# Mutating a nanobody against a mouse DnaJ protein's J domain

The surface covered by this nanobody is mostly helical, a mix of tyrosines, aliphatic side chains, polar groups and charges of both signs. It belongs to the J domain of mouse DnaJ homolog subfamily C member 11. All structures here were computer models, and every effect on binding was predicted from them, not measured.

Target sequence: DYYSLLNVRREASSEELKAAYRRLCMLYHPDKHRDPELKSQAERLFNLVHQAYEVLSDPQTRAIYDIYG

Starting nanobody: EVQLVESGGGLVQPGGSLRLSCTASGMIASRYMMGWYRQAPGNQRELAATITSRGLPLYADSVKGRFTISRDKNTVYLQMNSLKPEDTAVYYCHLRLMLSIDYVEEYWGQGTQVTVSS

Predicted starting complex, target first:
């Protein structure tokens, strides 16, 4: 669930989604981690978070996701 | 400079099939969505199908089950089966690139006419 990945409610506004994405990018950015295991895990989570925001940040793809996802 | 090169389209009978393709050139970034919007006469341009940077396809309800979008790096394909007169429209290749949290770029193809008529 993309909303769960971003730690926001389904009713989140565009601004709330942006703020959530910004926070998570700062936490999971691969360059913030030196331990190879932690870096790999952060990279995987970063990619998932990016896809969630990619879909939710556009009104039309968000509408589709809300119906089917 | 990003450019979208489309091919496909044409005239088909109801129930027929067409395959559209679109290749993005000049891309520096690796994470972007690509897909197809369509616009029938007198209507607003609407999303038909798109595919995320990680390969997740998304379909408008009106085409789900009949259209299949797929992607090979910078090229996106739209297989359109069981075409109906309602699918008649100009289909535009679309690319959406998030350069930053606050800055999105969108690119459009010239459009390709699809006509479904007996």
């Amino acid at each position: 669930d993309y909303y769960s990945l971003l730690n926001v409610r389904r009713e989140a506004s565009s601004e709330e989604l942006k703020a959530a994405y910004r926070r998570l990018c700062m936490l999971y950015h691969p360059d913030k981690h030196r331990d190879p295991e932690l870096k790999s895990q952060a990279e995987r989570l970063f990619n998932l978070v990016h896809q969630a925001y990619e879909v939710l940040s556009d009104p039309q793809t968000r509408a589709i996701y809300d119906i089917y996802g | 400079e990003v450019q979208l090169v489309e091919s496909g389209g044409g005239l088909v009978q109801p129930g027929g099939s067409l395959r559209l393709s679109c290749t993005a050139s000049g891309m520096i970034a690796s994470r972007y969505m690509m897909g197809w919007y369509r616009q029938a006469p007198g209507n607003q341009r609407e999303l038909a199908a798109t595919i995320t940077s990680r390969g997740l396809p998304l379909y408008a309800d009106s085409v789900k089950g009949r259209f299949t979008i797929s992607r090979d790096k910078n090229t996106v394909y739209l297989q359109m089966n069981s075409l109906k007169p309602e699918d008649t429209a100009v289909y535009y290749c679309h690319l959406r690139l998030m350069l930053s949290i606050d800055y999105v770029e969108e690119y459009w193809g010239q459009g390709t006419q699809v006509t479904v008529s007996s």

Residues are numbered sequentially along each chain, not by an antibody scheme. Each trial made two mutations in the running best and was compared with it.

## Trial 1: L58V and Y59A

This CDR2 pair was predicted to impair binding. The binder's L58 had rested against the target's V55, T61 and I64, and the shorter valine no longer reached V55. A59 gave up the tyrosine's faint contact with target Y68. Trimming both side chains probably left this largely nonpolar patch less well covered.

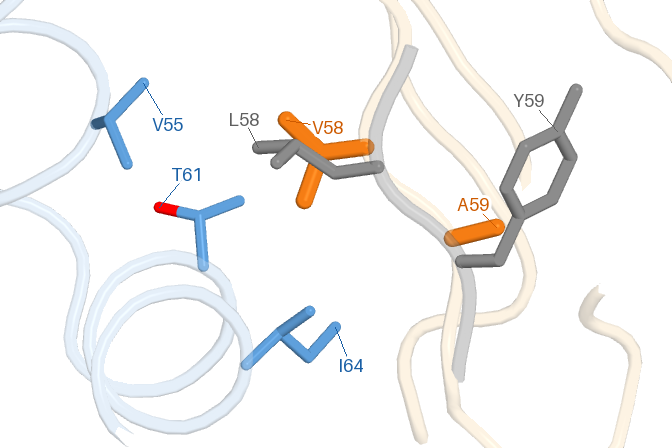
L58V and Y59A near target V55, T61 and I64, with old side chains in gray, new ones in orange and target residues in blue. Throughout, dashed lines are the polar contacts of just the one model drawn; the discussion ignores those that don't recur across predictions.

## Trial 2: S53L and D102E

Computed binding went down sharply, and the complex could not be modelled reliably. In CDR2, S53 had hydrogen-bonded to target E54, which a leucine side chain cannot do. In CDR3, D102 had formed salt bridges with target K18 and R22. Glutamate preserves that charge, making leucine the likelier culprit, though neither was tested alone.

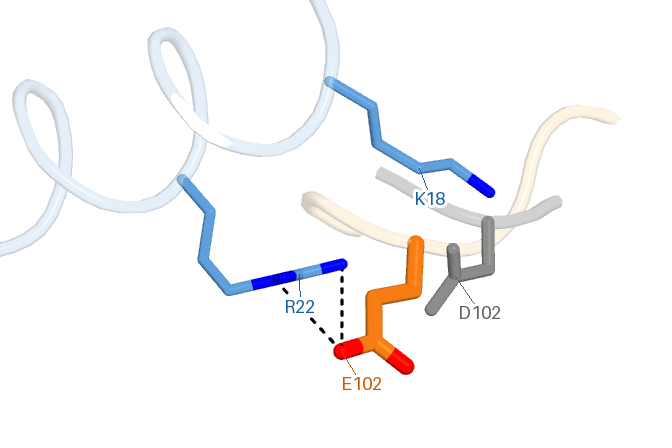
D102E beside target K18 and R22.

## Trial 3: M33K and R96Y

These mutations were predicted to impair binding severely, leaving no trustworthy binding geometry. M33 in CDR1 had lain against target E54, while R96 in CDR3 had a hydrogen bond to target S57 and a salt bridge to D58. Tyrosine cannot supply that charge, and the new lysine evidently did not rescue the pair.

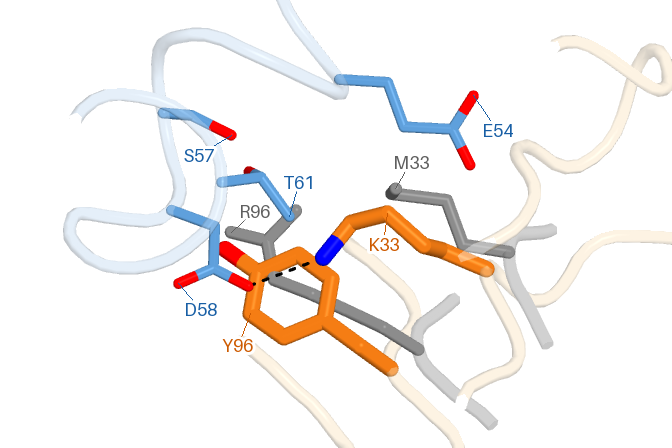
M33K and R96Y with target E54, S57, D58 and T61.

## Trial 4: S53Y and L58H

Computed binding fell steeply, and the nanobody's placement became uncertain. A large ring replaced the small serine bonded to target E54, and a polar histidine replaced the leucine against target V55 and I64. Crowding or a poorer hydrophobic match could have been responsible.

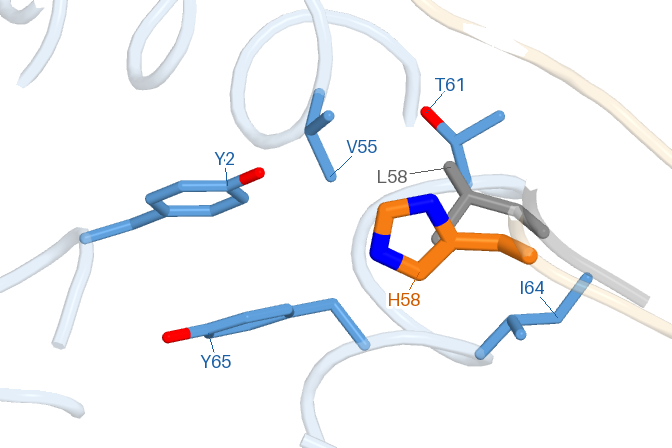
L58H among target Y2, V55, T61, I64 and Y65.

## Trial 5: T52A and S53P

The prediction was a large loss of binding, with no dependable model of the complex. These CDR2 residues had hydrogen-bonded to target Q51 and E54, respectively. The mutations removed both hydroxyls, and proline also lacks a backbone NH, so the loop probably lost much of its polar attachment.

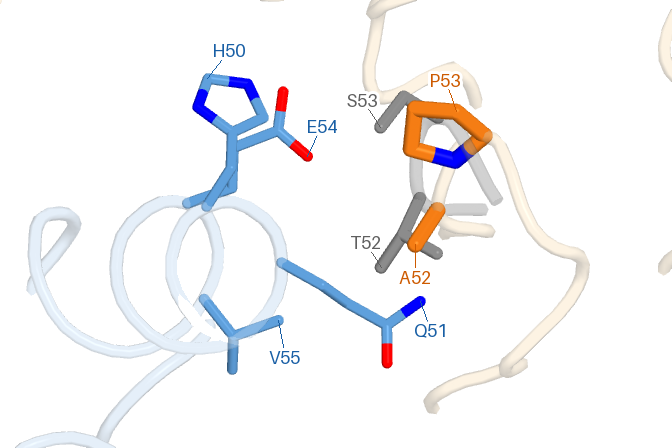
T52A and S53P near target H50, Q51, E54 and V55.

## Trial 6: S53N and L56V

Computed binding went down with this CDR2 pair. Although asparagine can form hydrogen bonds, N53 only grazed target E54 and kept none of the serine's bonds. V56, like the leucine before it, made little contact with target Y2 and Q51. The clearer structural loss was therefore at position 53.

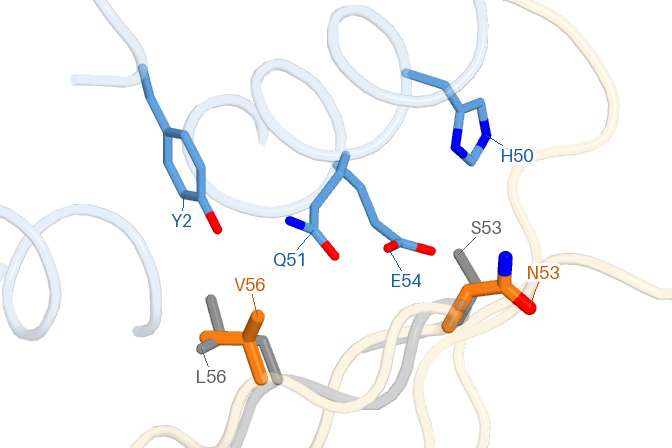
S53N and L56V with target Y2, H50, Q51 and E54.

## Trial 7: L56R and I101G

Predicted binding was essentially unchanged, and the starting design remained the running best. R56 reached farther than leucine, lying against target Y2 and Y65 and hydrogen-bonding to Y2 and the G69 backbone. In CDR3, glycine surrendered most of I101's contact with target K18, Y21 and R22. The gain and loss may have cancelled.

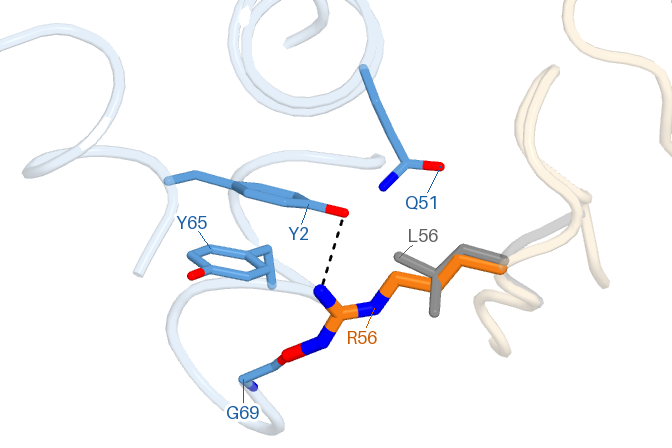
L56R near target Y2, Q51, Y65 and G69.

## Trial 8: S53R and R54M

Computed binding dropped greatly with this CDR2 pair, even though it added contacts. R53 kept the backbone bond to target E54 but traded the serine's side-chain bond for one to H50. M54 retained the arginine's contacts with target N47 and Q51 and added L48. Binder R31 lost touch with target H50, but the contacts do not readily explain so large a drop.

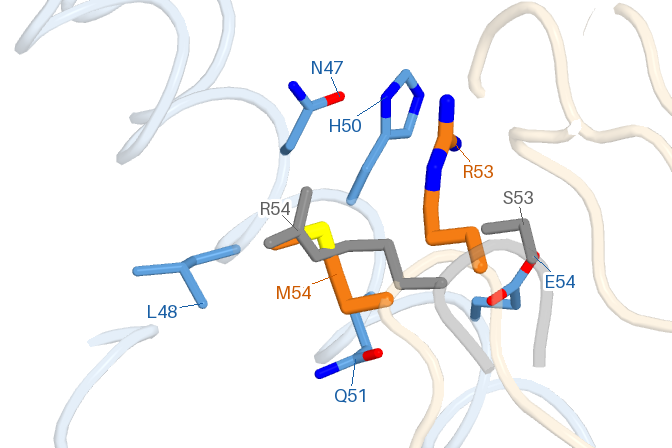
S53R and R54M against target N47, L48, H50, Q51 and E54.

## Trial 9: T50N and S53T

These CDR2 mutations lowered computed binding. N50 gained a hydrogen bond to target T61, which the threonine had only brushed, and T53 preserved the serine's bonds to target E54. Binder R54 slipped off target Q51, but otherwise the contacts offered little explanation.

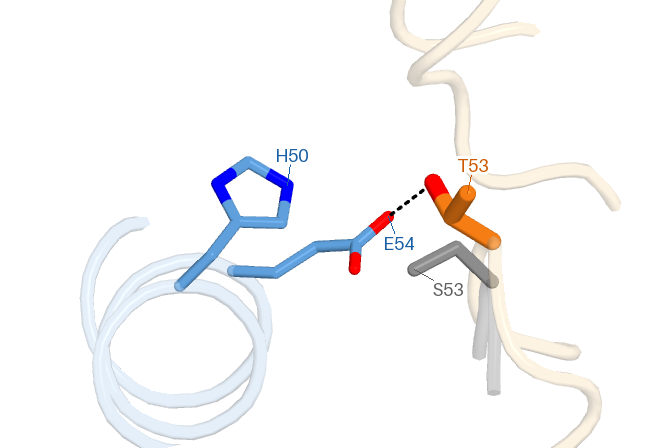
S53T beside target H50 and E54.

## Trial 10: S53T and Y59G

This pair, too, was predicted to impair binding. Here T53 lost the bonds to target E54, and the framework residue D61 stopped nestling against target Y68. Y59 had made little direct contact, but replacing it with flexible glycine may have loosened CDR2.

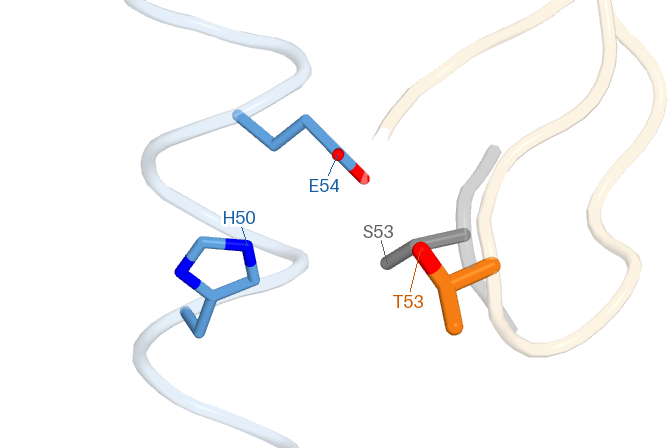
S53T with target H50 and E54.

## Trial 11: M33R and I101P

Computed binding went up, and both mutations entered the running best. Where methionine had leaned on target E54, R33 formed a salt bridge with D58 and touched T61, a plausible match of charge and reach. P101 kept the isoleucine's contacts with target K18, Y21 and R22 and added Y53. Either mutation could have contributed.

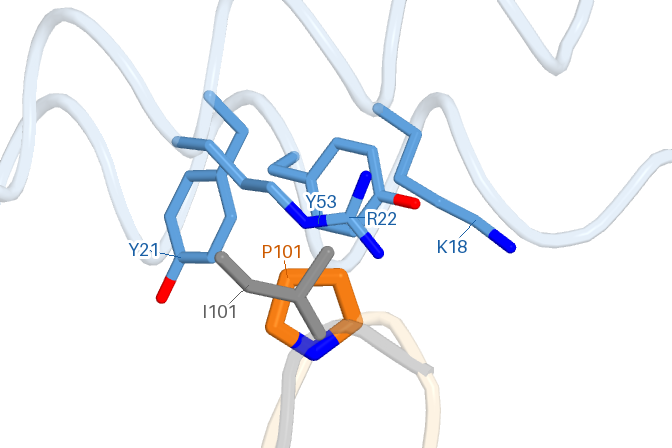
I101P among target K18, Y21, R22 and Y53.

## Trial 12: T50V and M98I

This pair was predicted to improve binding and was carried forward. V50, like threonine, hardly met target T61. In CDR3, M98 had contacted target H50 and Y53, whereas I98 sat against Y53 and E54. Binder R31 also gained contact with target F46, and R33 with E54. The branched isoleucine may have helped the neighboring loops settle, though valine's share is unknown.

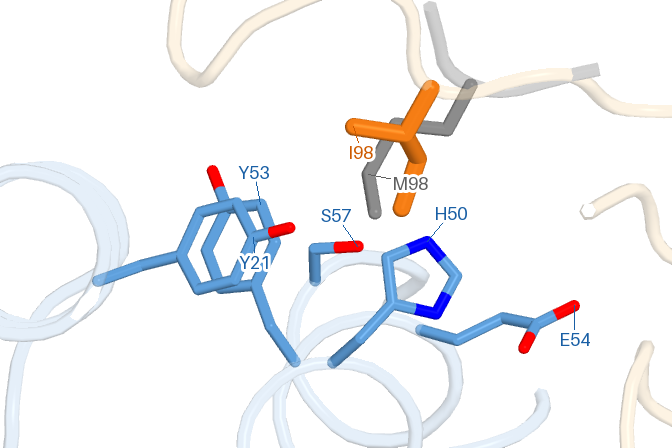
M98I near target Y21, H50, Y53, E54 and S57.

## Trial 13: R54H and D102S

Computed binding held about level, so the running best stayed as it was. H54 kept the arginine's contact with target Q51 but lost N47. S102 replaced the salt bridge to target R22 with a hydrogen bond, suggesting that a negative charge was not essential there.

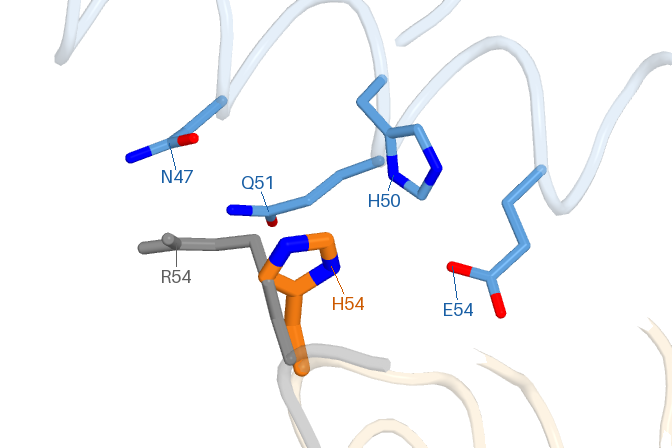
R54H near target N47, H50, Q51 and E54.

## Trial 14: S53T and R96T

A large drop in computed binding followed. T53 maintained the bonds to target E54, but T96 made no lasting contact where arginine had reached target S57 and D58. Binder R31 also lost its hold on target F46, N47 and H50. Shortening residue 96 may have unsettled the wider interface, although S53T had appeared only in pairs that lost ground.

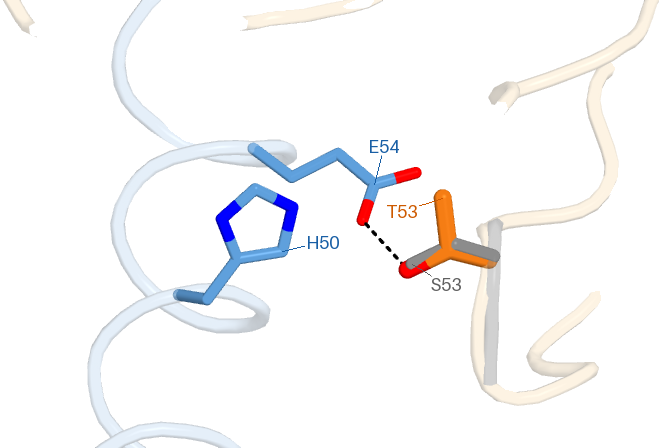
S53T next to target H50 and E54.

## Trial 15: L56A and P101V

These mutations were predicted to improve binding and became part of the running best. Alanine removed a leucine that had only skimmed the target. P101 had by now been touching target Y21 and R22, whereas V101 met K18, Y21 and Y53, a suitable setting for a compact hydrophobic group. Binder T52, R54 and L58 gained contact with target Q51, L48 and Y65, respectively, so CDR2 may also have fitted more closely.

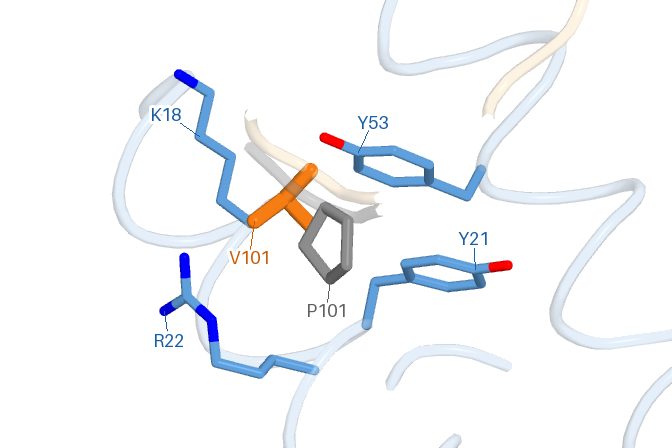
P101V among target K18, Y21, R22 and Y53.

## Trial 16: R31D and R33M

Removing both CDR1 arginines was predicted to impair binding heavily. R31 had lain against target F46 and H50 and hydrogen-bonded to N47. D31 instead bonded to Y21 and H50, but brought its negative charge close to target E54. M33 touched target V55 and T61 and gave up the D58 salt bridge. Both changes probably worsened the electrostatic match.

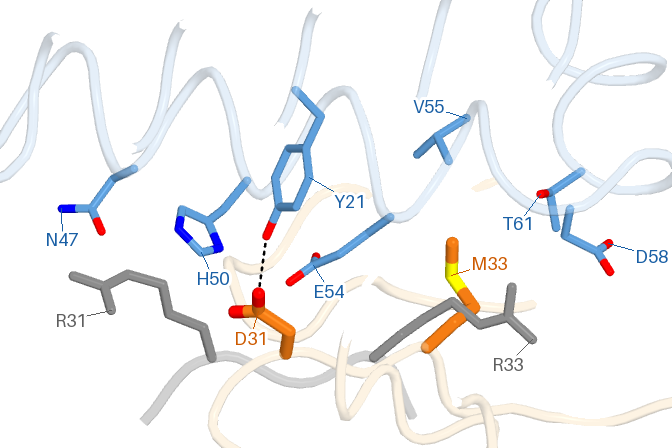
R31D and R33M with target Y21, N47, H50, E54, V55, D58 and T61.

## Trial 17: R54S and G55D

Computed binding declined with this CDR2 pair. S54 hydrogen-bonded to target Q51 but lacked the arginine's reach to N47 and L48. D55 found no steady partner, and binder T52 lost its bond to Q51. Replacing glycine may have altered the turn of the loop.

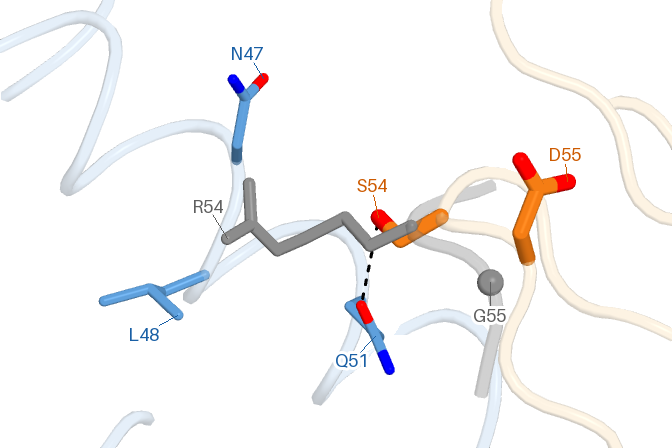
R54S and G55D near target N47, L48 and Q51.

## Trial 18: R31S and V101I

Computed binding went down substantially. S31 still touched target H50 but lost the arginine's contacts with F46 and N47. I101 met target K18 and Y21, as valine had, with R22 in place of Y53. Since isoleucine had occupied this position in the starting design, R31S looks the likelier cause, though it was not isolated.

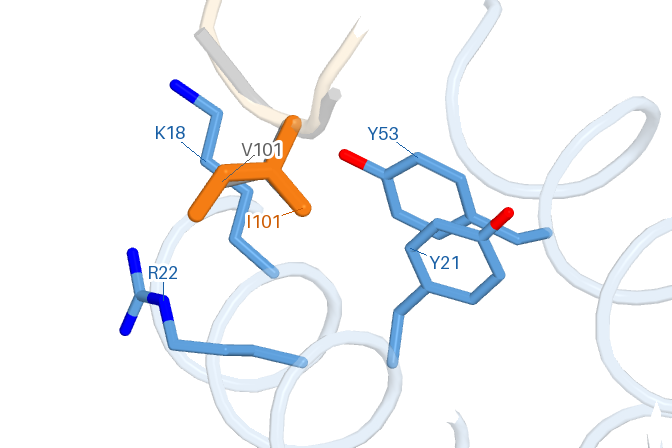
V101I among target K18, Y21, R22 and Y53.

## The final design

The best design came from trial 15 and carried M33R, T50V, L56A, M98I and I101V relative to the start. Its predicted binding was far better, and its interface was modelled with confidence.

Final sequence: EVQLVESGGGLVQPGGSLRLSCTASGMIASRYRMGWYRQAPGNQRELAAVITSRGAPLYADSVKGRFTISRDKNTVYLQMNSLKPEDTAVYYCHLRLILSVDYVEEYWGQGTQVTVSS

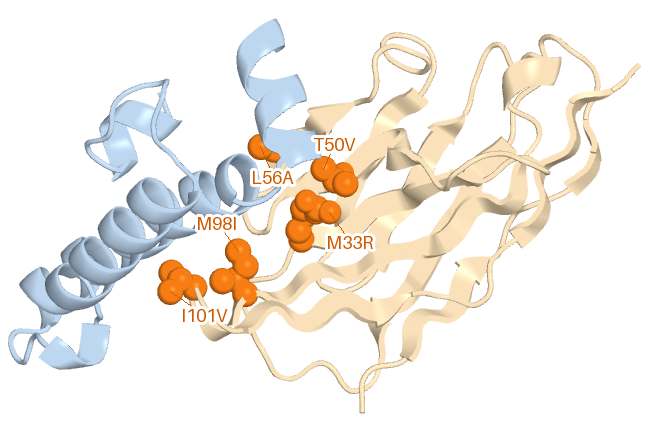
The final complex, with the target in pale blue, the binder in pale orange and side chains that differ from the start as orange spheres.

## What this target wants from a binder

Because mutations came in pairs, preferences at single positions are inferences. The predictions favor long, positive side chains at three binder positions: R31 across target F46, N47 and H50, R33 paired with target D58, and R96 reaching target S57.

In CDR2, they favor small hydroxyl residues, with T52 bonded to target Q51 and S53 to E54. Every pair that replaced S53 lowered computed binding, even those using threonine. Leucine at binder position 58 suited the patch around target V55, I64 and Y65, while alanine sufficed at 56. In CDR3, the favored residues were branched and hydrophobic: I98 against target Y53 and E54, and V101 against K18, Y21 and Y53. The framework's L47 met target Q60, and its D61 and K64 met Y68, but these went untested.

The predictions argue against bulk or proline at binder position 53, shortening the arginines at 31 and 96, stripping the ring from Y59, and placing a negative charge beside target E54. Extra contacts alone did not guarantee better computed binding.